# Nanobody variants against UPF0102 protein B5M54_03255

Target, UPF0102 protein B5M54_03255 from unclassified Candidatus Aminicenantes: MPAVTKNTLQEKEDKKSYGHKGELLAVRYLQRKKYDVLETNFRFGRGEIDIIAKDKDTLVFVEVKTRRNEVFGYPEEGVNRQKQKQIKAVARGYLFQKKVKAASIRFDVIAVCYRSPEDYSIHHIPDAF

Starting nanobody, numbered sequentially along the chain: QWQLVESGGGLVQAGGSLRLSCTASGRIFSDDSMGWYRQTAGNEREWVAFILSERYIYYADSVKGRFTISRDNAKNTVYLQMNSLKPEDTAVYYCARYSGDDDTGLSDWYWGQGTPVTVSS

Co-folded model of the target and the binder:
């Protein structure tokens, strides 16, 4: 049983590591695109937004998706309607709490797809929902 | 012209309660963000409470457990029930609305004129 248990623990640790790294890679990607990253992991009530950034005058709320293969099923895969509603509600909370003046807002998805720990691709889907 | 009008403010002793009302002159849509701010003299407005729907209701830490926000869309009204009031709650309370419909390219804030609340020790 050790090999099975060991593999399961490694998968959980790998998943956490890839997820956290994926968010950091998405931040770097946005910064290279000249976005101003304002916050990461913003929480409002029980909801969370992975990245809040500014693209010129547009406030951008980003959901980061991490995958460990190049499987079909992109693009905005995995942001179902319930999750979209939650993200939009948290975003409205951010705008309200920060007293944001009139601005354009946008919801993006960034998919980080790993083939190996050092071989990944980033797929940025602007205005995903 | 679309307006927000606050009422229900006044003078109350510490430990008391007040209910603020905010009535819109136009229709409040279910996806409008509504809430309350407050302002003490010489300070910026401070966020107090937020409501989007029955599921998305949030409070500043300083009022959590004491204040309750609710809305009645049929009456175009948002309420703030303030219980266990403290002298630190003394402020002008402003109702606020944010309409974030980006399909039209417009996102606007609407503010009321404010209703003063004084909590005596």
């Amino acid at each position: 049983m050790p090999a099975v248990t060991k593999n399961t623990l490694q998968e959980k640790e790998d998943k956490k590591s890839y997820g956290h790294k994926g968010e950091l890679l998405a931040v770097r990607y946005l910064q290279r695109k000249k976005y101003d990253v304002l916050e990461t992991n913003f929480r409002f009530g029980r909801g969370e937004i992975d990245i809040i950034a500014k693209d010129k005058d547009t406030l951008v709320f980003v959901e980061v998706k991490t995958r460990r293969n190049e499987v079909f099923g992109y693009p905005e895969e995995g942001v179902n309607r319930q999750k979209q509603k939650q993200i939009k509600a948290v975003a409205r909370g951010y705008l309200f709490q920060k007293k944001v003046k009139a601005a354009s807002i946008r919801f993006d998805v960034i998919a980080v797809c790993y083939r190996s720990p050092e071989d990944y691709s980033i797929h940025h889907i602007p205005d995903a929902f | 012209q679309w307006q927000l009008v606050e009422s229900g403010g006044g003078l109350v002793q510490a430990g008391g309660s007040l209910r603020l009302s905010c009535t819109a002159s136009g229709r409040i849509f279910s996806d409008d963000s509504m809430g309350w701010y407050r302002q003490t003299a010489g300070n910026e407005r401070e966020w107090v409470a937020f409501i989007l729907s029955e599921r998305y209701i949030y409070y500043a830490d300083s009022v959590k457990g004491r204040f309750t926000i609710s809305r009645d869309n049929a009456k175009n009204t948002v309420y703030l029930q303030m219980n266990s009031l403290k002298p630190e709650d003394t402020a002008v309370y402003y109702c606020a609305r944010y309409s974030g419909d980006d399909d039209t390219g417009l996102s606007d804030w609407y503010w009321g004129q404010g209703t003063p609340v004084t909590v005596s020790s």

All structures and binding outcomes reported here were computed, not measured.

## CDR3 and the surroundings of target F96

The first design carried W109->F in CDR3 and was inferior by the score to the starting nanobody, which remained the incumbent. W109 had rested against target F96 and K99 and hydrogen-bonded to the backbone of target V100. Phenylalanine is smaller and lacks the indole NH, which may explain why no reliable complex was predicted.

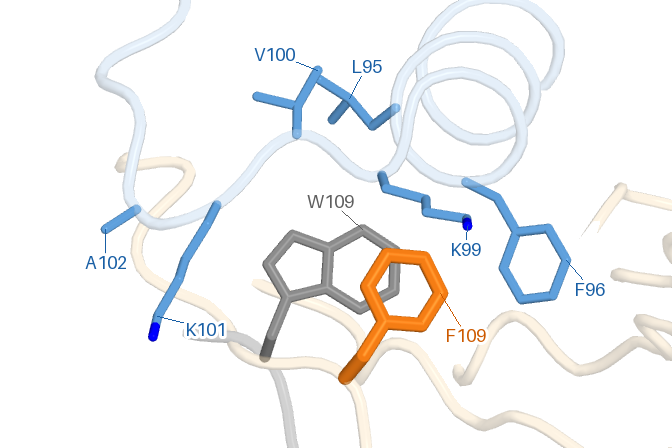
W109->F beside target F96, K99 and V100, with the old side chain gray, the new one orange and target residues blue. Only one of the repeated predictions is pictured each time, with dashes for its possible hydrogen bonds; only those that persist from model to model count as bonds in the text.

A96->I, also in CDR3, was expected to reduce affinity. The alanine methyl group had lain against target F96, whereas the isoleucine variant could not be placed with confidence. There may be too little room beside that ring for a branched side chain.

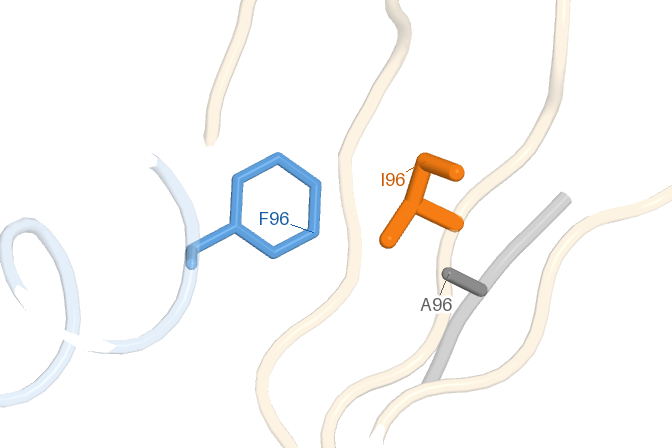
Binder substitution A96->I next to target F96.

Combining S33->V in CDR1 with R55->L in CDR2 gave a design inferior by the score. S33 had only grazed target R92 and F96, and R55 had made marginal contact with target Q82. The variant had no dependable binding mode, and these slight contacts did not explain the decline.

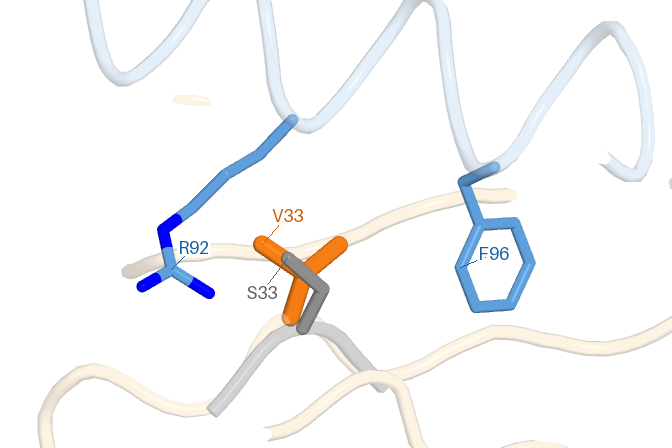
S33->V overlaid on the earlier pose, near target R92 and F96.

The CDR1 substitution M34->I was expected to lower affinity, leaving the starting nanobody as the incumbent. M34 had scarcely reached target F96. This position usually points into the nanobody core, so the variant's uncertain placement may reflect altered support for the loop.

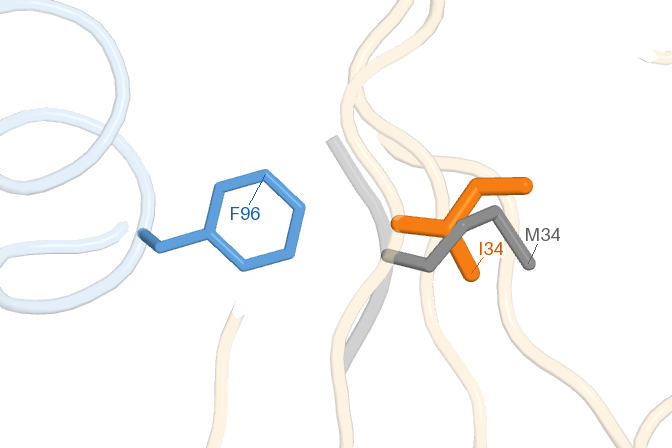
M34->I shown with target F96.

G100->F in CDR3 was superior by the score and became the incumbent. Glycine had merely brushed target R92, while the new ring packed against target I105, a strand residue. Elsewhere, binder Y58 gained a hydrogen bond to the backbone of target F44. Covering a nonpolar surface that glycine could not reach was a plausible source of the gain.

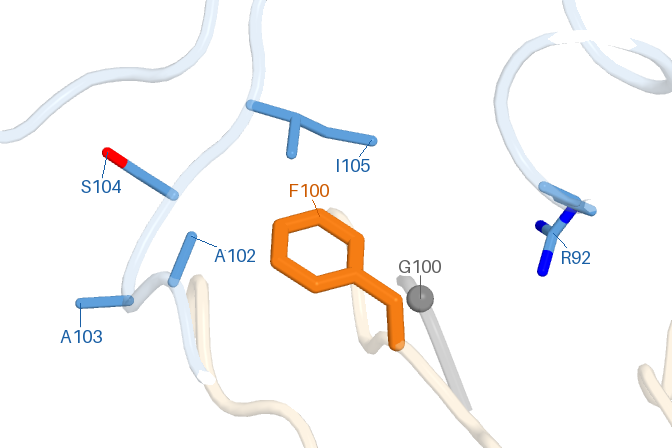
G100->F among target R92, A103 and I105.

## CDR2 and its neighbours along the target helix

With L52->F in CDR2 and W109->V in CDR3, the design was far inferior by the score. L52 had contacted target A89 and R92 on the helix, and W109 had engaged target F96, K99 and the V100 backbone. No credible complex emerged. Crowding at binder position 52 or loss of the indole could have been responsible, but the effects were not separated.

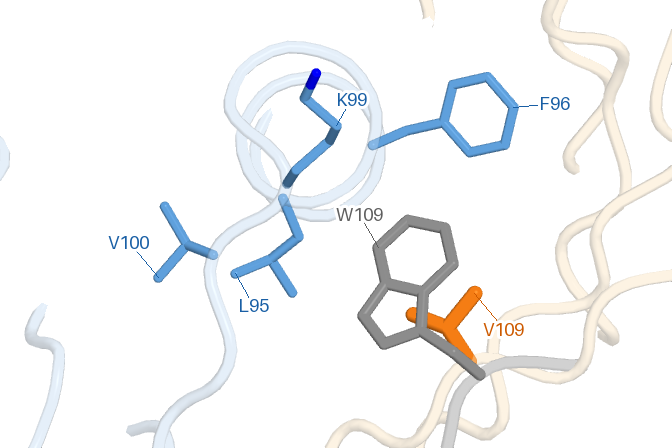
W109->V beside target F96, K99 and V100.

F50->Y in CDR2 together with F100->R in CDR3 was expected to reduce affinity greatly. F50 had sat among target F44, R92, G93 and F96, and F100 against target I105. The variant's orientation was unresolved. An added hydroxyl may be costly to bury in the largely nonpolar site around F50, although the arginine could also have contributed.

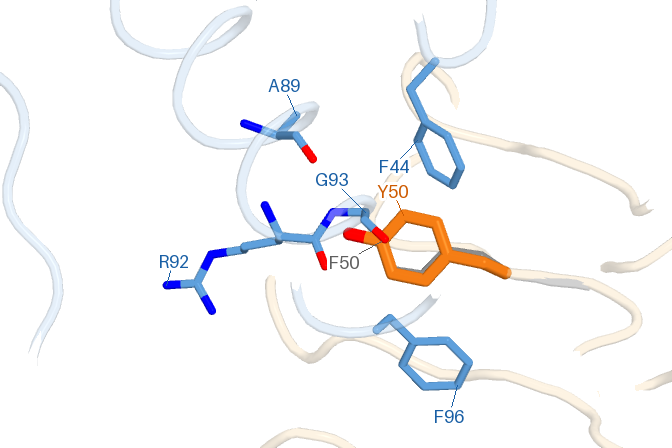
F50->Y superimposed on the earlier pose, with target F44, R92, G93 and F96.

On its own, F50->V was far inferior by the score, and the complex could no longer be modelled reliably. The phenyl ring had bridged F44 on a target strand and R92, G93 and F96 on the target helix. Valine is also hydrophobic but was probably too short to span both surfaces.

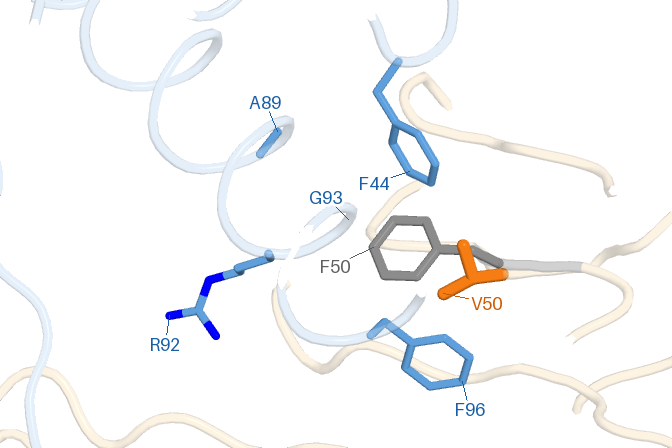
F50->V laid over the earlier pose, near target F44, G93 and F96.

A large drop in affinity was expected from G35->F in CDR1 paired with Y98->F in CDR3. G35 had been just within reach of target F96, and Y98 had lain against target L95 and F96. No trustworthy arrangement was found. A ring in place of glycine may have obstructed the space for target F96, though loss of the tyrosine hydroxyl was not tested alone.

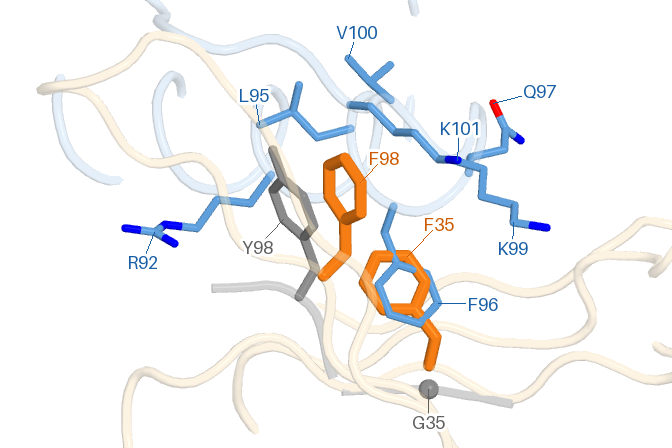
G35->F and Y98->F overlaid on the earlier pose, around target L95 and F96.

Y56->I in CDR2 was inferior by the score. Tyrosine had covered target Q86 and A89 on the helix, while the isoleucine design had no well-defined position on the target. A compact, branched side chain may have lacked the reach and flat face of the ring.

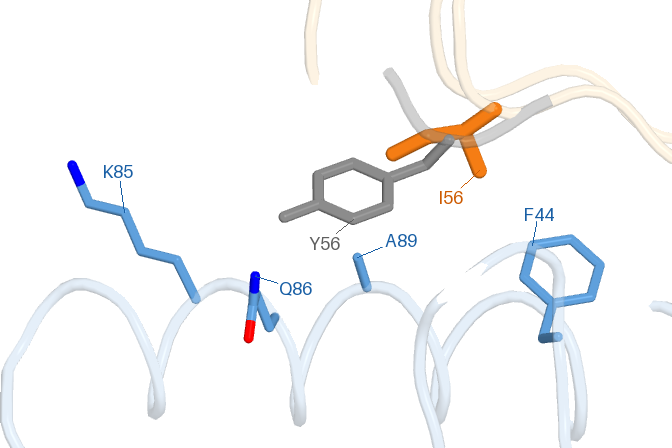
Y56->I near target F44, Q86 and A89.

## CDR3, adjacent loops and the surface around target R92

W109->F, this time made in the incumbent carrying F100, was expected to reduce affinity sharply and was not kept. Tryptophan had again supplied packing against target F96 and K99 and a hydrogen bond to the target V100 backbone. The complex became uncertain without it, suggesting that F100 could not compensate for the missing indole.

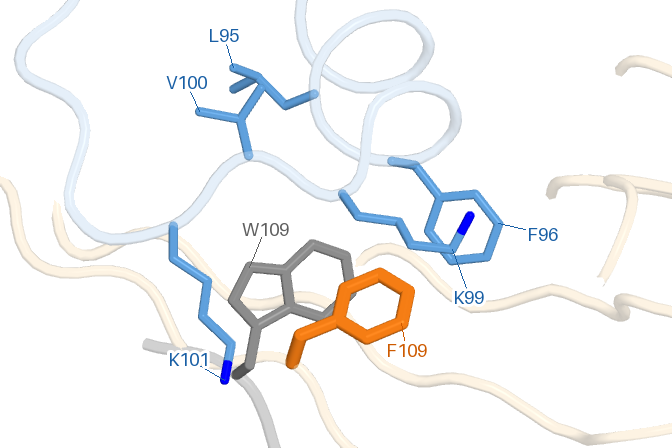
W109->F with target F96, K99, V100 and K101.

D102->F in CDR3 was expected to enhance affinity and was carried forward. Aspartate had made no consistent contact, whereas phenylalanine lay against target K88, R92, I105 and F107. The aliphatic stems of the two basic residues, together with the two hydrophobic strand residues, probably offered a good seat for a ring. Binder F100 gained contact with target L95 and a hydrogen bond from its backbone to target R92. Binder Y98 replaced W109 as a hydrogen-bond partner of the target V100 backbone.

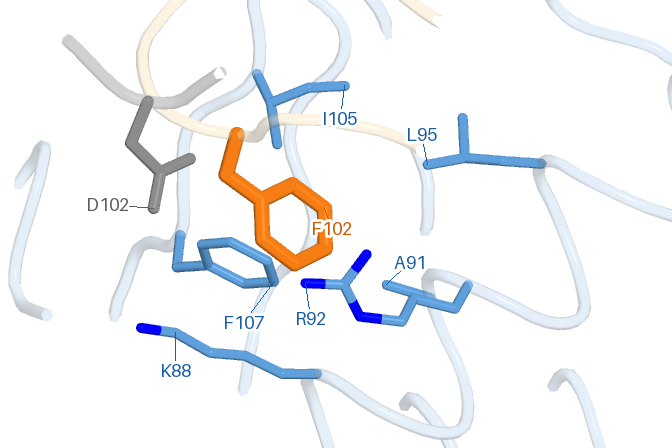
D102->F among target K88, R92, I105 and F107.

The design bearing Y58->N in CDR2 and F100->K in CDR3 was superior by the score and became the incumbent. N58 still touched target F44 and G45, without tyrosine's hydrogen bond to the F44 backbone. K100 retained contact with target I105 and the bond from its own backbone to target R92, and added a hydrogen bond to the target A103 backbone. Lysine may suit this edge by combining a nonpolar stem with a polar tip, but neither substitution was isolated.

Elsewhere, binder S33 packed against target F96 and the binder D31 backbone bonded to target R92. Hydrogen bonds from binder Y98 and S107 to target V100, and from binder G105 to target A103, were lost.

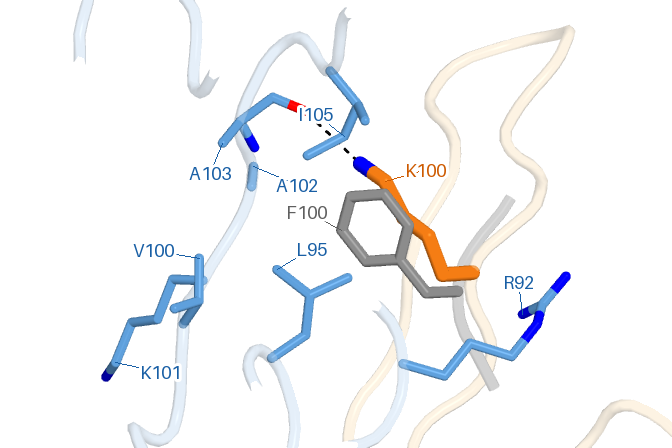
F100->K beside target R92, A103 and I105.

S33->V in CDR1 with G105->A in CDR3 was expected to enhance affinity greatly, and both entered the incumbent. V33 packed against target R92 as well as F96, while A105 had no persistent contact where glycine had skimmed target A103. Binder D31 gained packing and a salt bridge with target R92. Binder F50 exchanged target R92 for Q97, and framework W47 lost contact with target F44 and F96.

Valine plausibly filled the space beside the helix better than serine, though alanine may have helped by stiffening CDR3. S33->V had fared poorly alongside R55->L, so the accompanying substitution or the background evidently mattered.

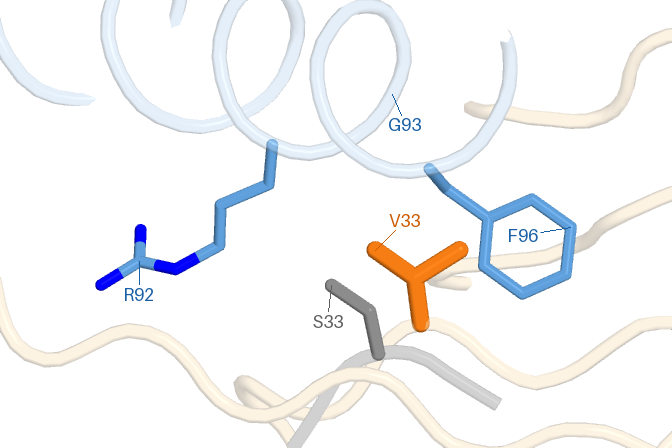
S33->V facing target R92, G93 and F96.

The CDR3 pair F102->Y and W109->S was far inferior by the score. Y102 kept target R92 and L95 but lost the contacts phenylalanine had made with target K88, I105 and F107. S109 hardly reached target F96, whereas the incumbent's tryptophan had covered target F96, K99 and K101 and bonded to the V100 backbone. Binder D31 also lost its interactions with target R92, and a new salt bridge from binder D108 to target K101 did not compensate. Lost packing at either substituted position could account for the decline.

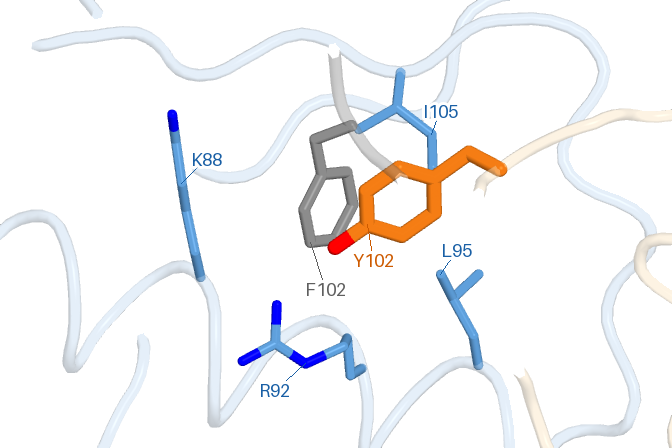
F102->Y near target K88, R92, L95 and I105, with the previous binder laid onto the new pose.

Y98->L with K100->Y, both in CDR3, was about level with the incumbent by the score and was not adopted. Leucine preserved the packing against target L95 and F96. Y100 kept its backbone bond to target R92 and added contacts with target L95 and I105 and a hydrogen bond to the target A103 backbone, while binder F102 lost contact with target L95. Gains and losses may have cancelled.

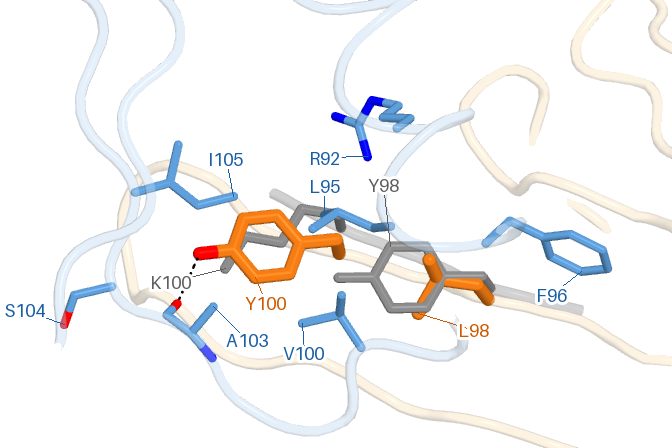
Y98->L and K100->Y with target R92, L95, F96, A103 and I105.

## The interface as a whole

The top-ranked design carried S33->V, Y58->N, G100->K, D102->F and G105->A, and was far superior to the starting nanobody by the score, with a confidently predicted interface.

Its sequence: QWQLVESGGGLVQAGGSLRLSCTASGRIFSDDVMGWYRQTAGNEREWVAFILSERYINYADSVKGRFTISRDNAKNTVYLQMNSLKPEDTAVYYCARYSKDFDTALSDWYWGQGTPVTVSS

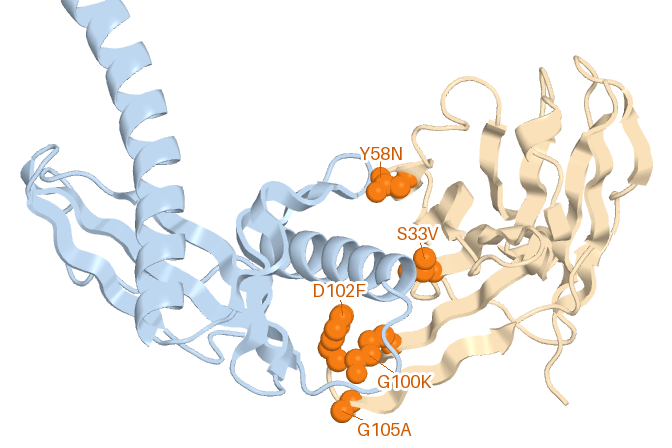
The final complex, with the target pale blue, the binder pale orange and side chains that differ from the start as orange spheres.

The predictions favored a close hydrophobic fit around target F96, provided by binder V33, Y37, F50, A96, Y98 and W109. Phenylalanine was preferred to valine at position 50, alanine to isoleucine at 96, and tryptophan to phenylalanine at 109. A second patch, formed by target K88, R92, L95, I105 and F107, favored phenylalanine at binder position 102, with acidic D31 pairing with target R92 nearby. In CDR2, L52 and Y56 covered target F44 and A89, while N58 bonded to the target backbone at R43 and G45.

Binder position 100 was more permissive, accommodating phenylalanine, lysine or tyrosine, and position 98 accepted leucine in one combination. The predictions argued against shrinking the binder's aromatics at 50, 56 and 109 or placing isoleucine at 34. On the weaker evidence of paired substitutions, they also disfavored extra bulk at 35 or 52 and a ring hydroxyl at 50 or 102.